# Designing a minibinder against ribosome-binding factor A

A phenylalanine on an exposed β-strand marks this site on bacterial ribosome-binding factor A, with helices lying on either side. The structures and binding effects described here were computed, not measured.

Target sequence: MAARPMHANPDLAGIWEKPRRRPARVADTIKTEIALLLLRKIKDPRLTQVTITNVSVTDDLAMARVFYSVYEDAAAEEAGQGLLKATGFIRSHLAHVLSMRHVPKLLFLYDESLRRQADMERLFHEIEQEDGSKTD

Starting design: SPVRFILFIKLKEGEAERIIDRVRELVSEKLREEGYPYDVEVDAEGNALIIRVRSEEEDSSEEAYREAFRFVLEIEEIVDDVLEAVRAEEQ

The 91-residue binder paired its first strand with the target's, from that phenylalanine, Phe108, to Glu112. Its second helix faced the target's Arg65, Phe67 and C-terminal region. Each step applied replacements to the template, the best design so far, and was judged against it.

## 1. L73D and R87A

L73D with R87A was predicted to impair binding. In the binder's second helix, Asp73 traded leucine's packing on target Asp131 for a salt bridge with target Arg65, while Ala87 removed a like charge near target Lys105. Both looked favorable, but binder Glu76 stopped packing on Arg65 and binder Tyr65 on target Asp111, which may have outweighed them.

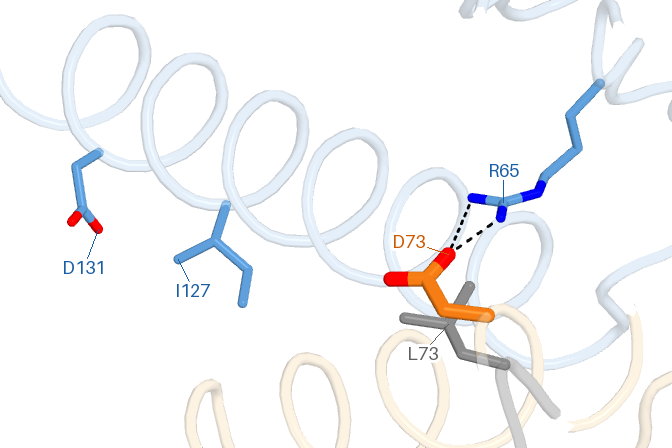
L73D beside target Arg65, Ile127 and Asp131, with the old side chain gray, the new one orange and target residues blue. Here and below, any dashes link polar atoms that lie close in one sampled model; the description keeps to bonds found in a majority of the models.

## 2. I6T and F8L

I6T and F8L, both in the pairing strand, brought a large predicted loss. Backbone hydrogen bonds survived, and Leu8 still touched target Tyr68, Gly80, Leu84 and Phe108. However, Thr6 lost isoleucine's packing on target Glu77, and binder Arg52 lost its salt bridge there. The smaller side chains probably filled this surface less well.

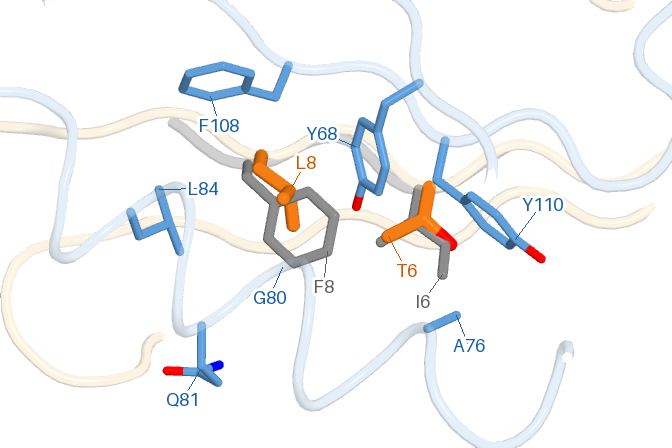
I6T and F8L among target Tyr68, Leu84, Phe108 and Tyr110.

## 3. F69Y and E76Y

F69Y with E76Y came out far behind in the prediction. Binder Tyr69 kept phenylalanine's partners and added target Phe124. Tyr76 lay against target Met63 and Leu107 but could not replace glutamate's salt bridge to target Arg65. That loss, with reduced packing along the binder's first strand, was a plausible cause.

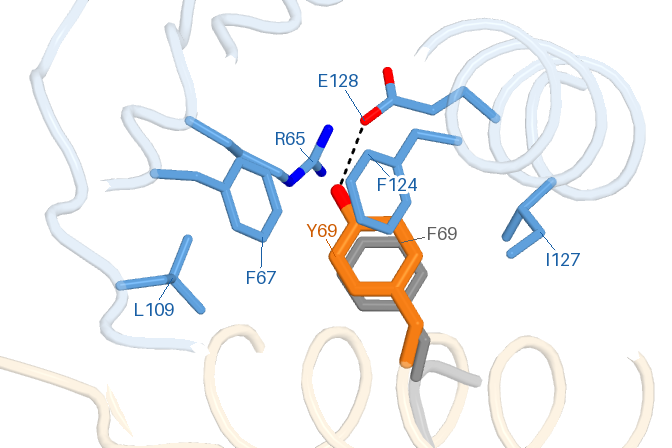
F69Y near target Phe67, Phe124 and Ile127.

## 4. L7I and Y65V

L7I and Y65V were predicted to be harmless, and the template stayed. Binder Ile7 touched target Leu107 as well as Leu109. Val65 gave up tyrosine's hydrogen bond to target Asp111 and its packing on Met120, Leu123 and Phe124, meeting Leu114 and Gln117 instead. Either those tyrosine contacts mattered little or the new ones compensated.

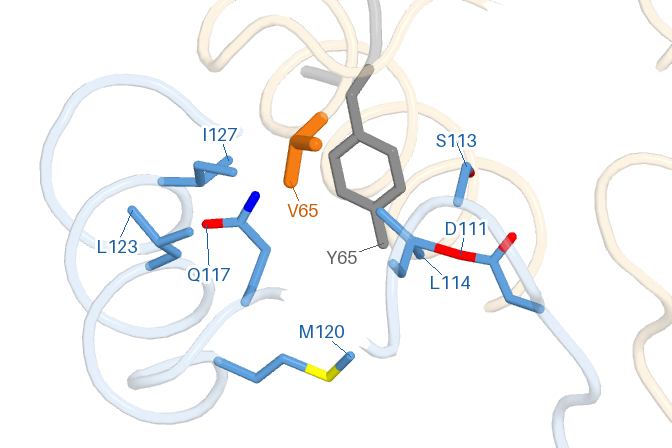
Y65V with target Asp111, Leu114, Gln117 and Met120.

## 5. F5L and L73E

The design carrying F5L and L73E was expected to be a weaker binder. Its Leu5 retained target Asp111 but, unlike phenylalanine, missed Leu109. Glu73 left target Asp131 and only grazed Arg65. Binder Ala48 also slipped off target Leu84, so thinner packing may have contributed.

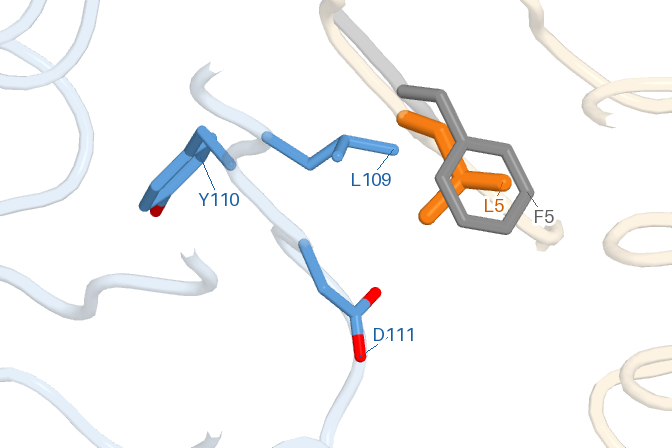
F5L beside target Leu109, Tyr110 and Asp111.

## 6. Y65L and R66I

Y65L with R66I was predicted to be harmful. Both new helix residues touched only target Leu123. Gone were tyrosine's hydrogen bond to target Asp111, arginine's salt bridges to target Glu126 and Glu130, and binder Arg4's backbone bond to target Glu112. Since valine had been tolerated at 65, losing the tyrosine seemed an insufficient explanation.

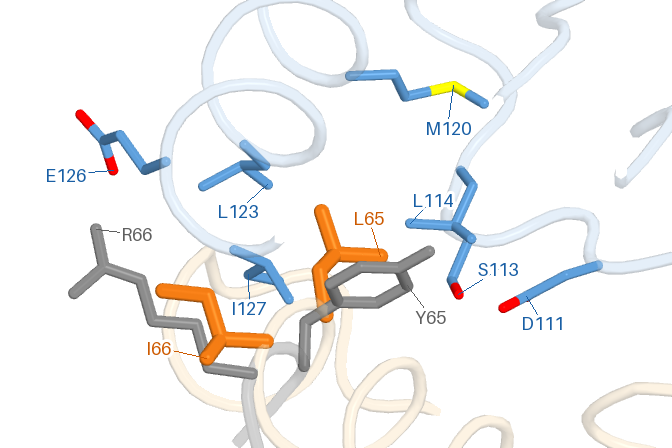
Y65L and R66I near target Asp111, Leu123 and Glu126.

## 7. P2G and D80E

P2G and D80E gave a predicted gain and were carried forward. Binder position 2, in a loop, had no lasting target contact before or after. The longer Glu80 just reached target Lys105, a complementary charge, but the contacts hardly explained the gain. In this new template, binder Glu62 and Arg66 no longer held the target's C-terminal region.

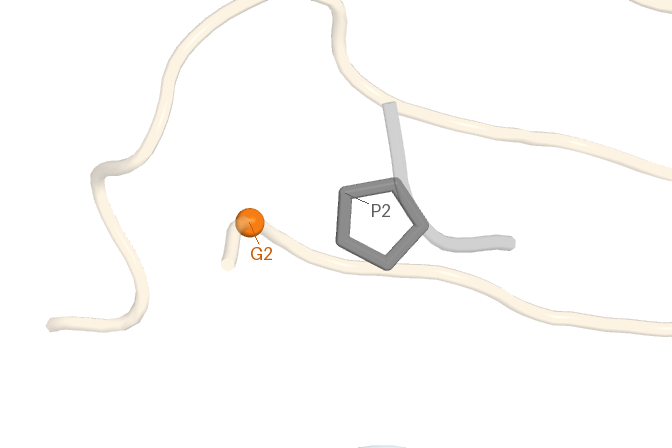
P2G, with the old binder overlaid on the new pose and no target residue near enough to draw.

## 8. E62F, E76K and E80I

E62F, E76K and E80I together were predicted to impair binding greatly. Binder Phe62 gained packing on target Asp119, Arg122 and Leu123. But Lys76 broke the salt bridge to target Arg65, and Ile80 lost touch with target Lys105. As in step 3, strand packing also thinned. Removing acids opposite this basic patch was the likeliest cause.

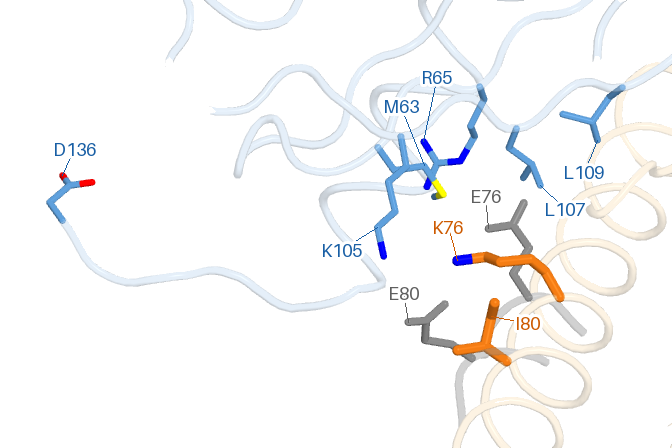
E76K and E80I facing target Met63, Arg65, Lys105 and Leu107.

## 9. R54E, S60D and E90A

A large predicted loss followed R54E, S60D and E90A. None of these binder positions had held a steady target contact, and afterwards only Asp60, in a loop, brushed target Arg115. The contacts did not account for the result.

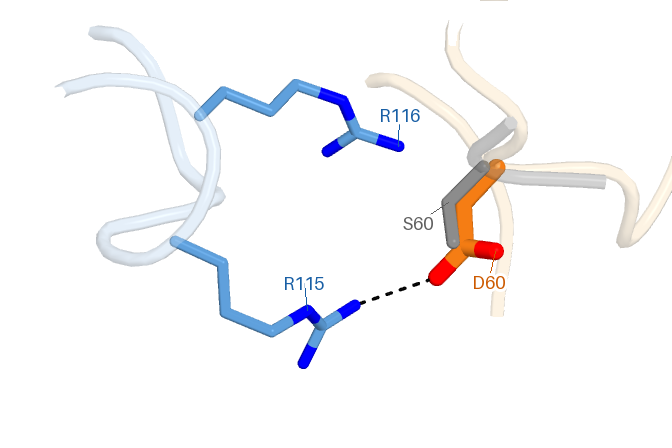
S60D near target Arg115 and Arg116.

## 10. F8W, Y65V and R66K

F8W, Y65V and R66K left predicted binding about level and were not adopted. Binder Trp8 kept phenylalanine's contacts, reached target Gln81 and hydrogen-bonded to target Tyr68, suggesting room for a larger ring. Val65 exchanged target Asp111 and Ser113 for Phe124, and Lys66 picked up target Leu123 and Ile127.

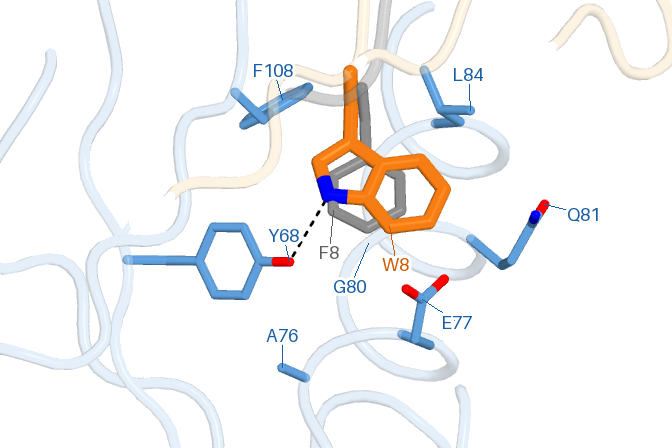
F8W among target Tyr68, Gln81, Leu84 and Phe108.

## 11. E62Q and F69Y

E62Q with F69Y came out behind in the prediction. Binder Gln62 newly touched target Met120. Tyr69 kept target Phe67, added Phe124 and Ile127, and hydrogen-bonded to Glu128. These extra contacts did not explain a loss, although both designs with Tyr69 had now fared poorly.

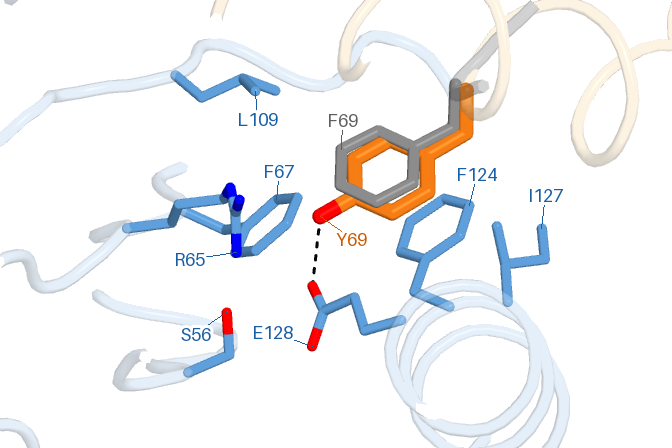
F69Y with target Phe67, Phe124, Ile127 and Glu128.

## 12. K10P and L73E

K10P with L73E was predicted to improve binding and became the template. At the end of the binder's pairing strand, lysine had touched only target Thr87, whereas proline also nestled against Leu84, Leu106 and Leu107. Its compact, nonpolar ring plausibly suited those leucines. Glu73 merely grazed target Arg65, as leucine had, and had appeared in step 5's loss, making proline the likelier contributor.

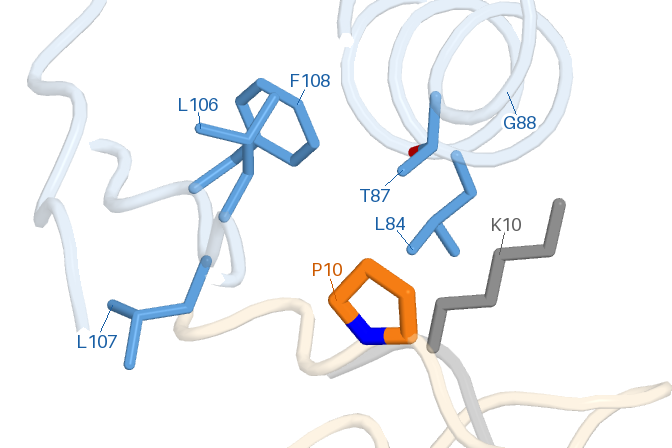
K10P against target Leu84, Thr87, Leu106 and Leu107.

## 13. F5R, S60E and F69L

F5R, S60E and F69L came out ahead in the prediction, and all were kept. Binder Arg5 gave up target Leu109 but formed a salt bridge with Asp111 and a hydrogen bond with Ser113, polar links neither phenylalanine nor leucine could make. Binder Tyr65 meanwhile released Asp111. Glu60 paired with target Arg116, where serine had made no contact, and the smaller Leu69 retained only target Phe67. Better charge matching probably helped, though no replacement was tested alone.

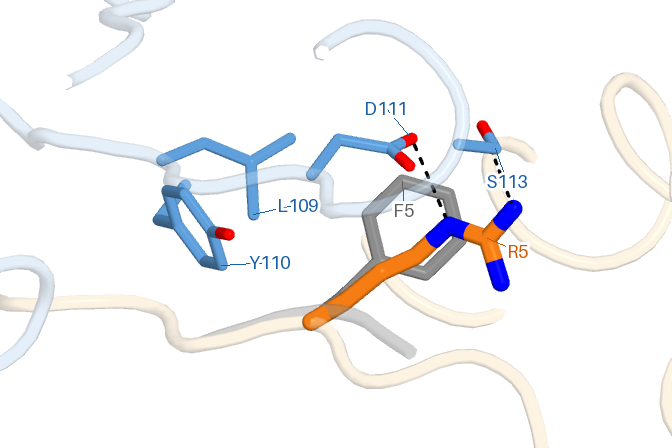
F5R beside target Leu109, Asp111 and Ser113.

## 14. R52Q and E77D

R52Q and E77D made little predicted difference, so the template stood. On the binder's third strand, Gln52 lost arginine's salt bridge to target Glu77, but binder Arg4 formed bridges to that residue and target Asp73, perhaps compensating. The binder's own position 77 stayed clear of the target.

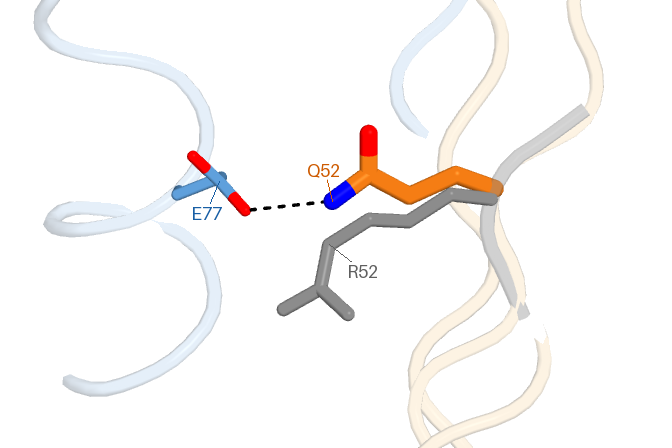
R52Q opposite target Glu77.

## 15. F8W and E73Q

F8W with E73Q was predicted to be neutral and was set aside. Binder Trp8 again hydrogen-bonded to target Tyr68 and reached Gln81, without net benefit. Gln73 skimmed target Arg65 just as glutamate had, suggesting that a charge there mattered little.

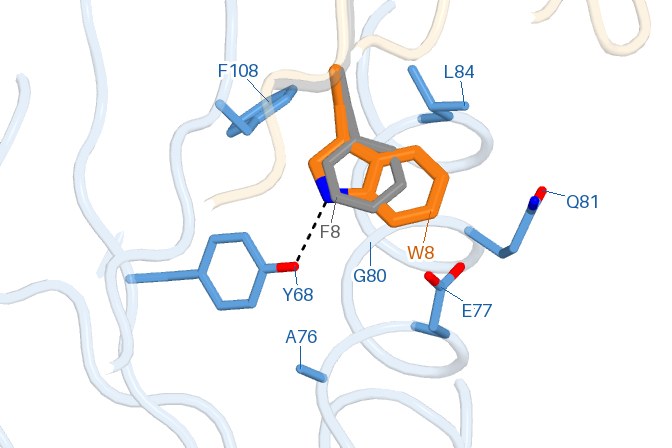
F8W surrounded by target Tyr68, Glu77, Gln81 and Phe108.

## 16. E45K and V82E

Predicted binding was essentially unchanged by E45K and V82E, which were not kept. On the binder's second strand, Lys45 packed against target Gln81 in place of glutamate's hydrogen bond, while position 82 remained out of contact. As in steps 14 and 15, the bridge from binder Glu60 to target Arg116 disappeared without evident cost.

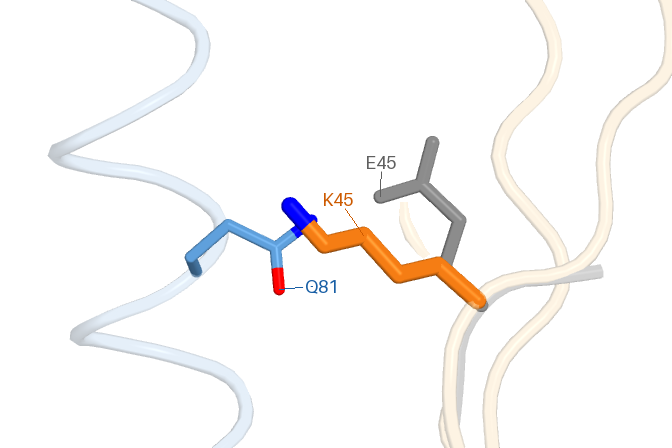
E45K beside target Gln81.

## The resulting design

The best design came from step 13 and carried P2G, F5R, K10P, S60E, F69L, L73E and D80E. It was expected to be a far stronger binder than the start, with a confidently modelled interface.

Final design: SGVRRILFIPLKEGEAERIIDRVRELVSEKLREEGYPYDVEVDAEGNALIIRVRSEEEDESEEAYREALRFVEEIEEIVEDVLEAVRAEEQ

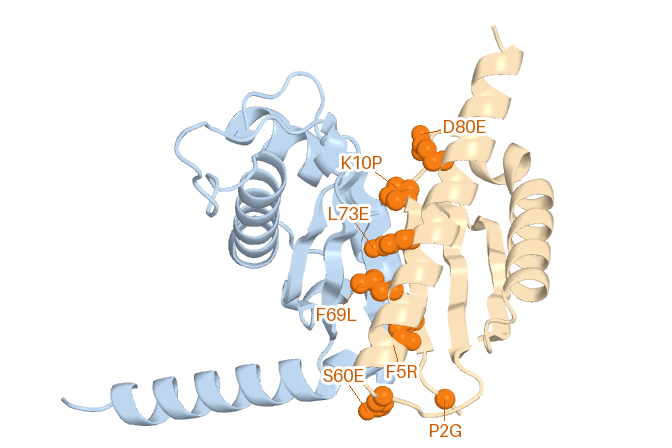
The final complex, target pale blue and binder pale orange, with side chains that differ from the start as orange spheres.

## What this target wants

The predictions favored a binder strand pairing with target Phe108, Tyr110 and Glu112 through positions 8, 6 and 4. Along it, they favored isoleucine at 6, an aromatic ring at 8, aliphatic residues at 7 and 9 over target Leu107 and Leu109, and proline at 10 against target Leu84 and Leu106. Arginine at 5 suited target Asp111 and Ser113.

On the binder's second helix, they favored glutamates at 76 and 80, facing target Arg65 and Lys105, and leucine or phenylalanine at 69 against target Phe67. Binder positions 45, 52, 65 and 73 tolerated some variation, and extra contacts with the target's C-terminal region brought no clear reward.

The predictions argued against shrinking binder positions 6 and 8 together, removing the acid at 76, placing tyrosine at 69, or combining R54E, S60D and E90A. Because replacements always came in groups, each single-position preference remained an inference.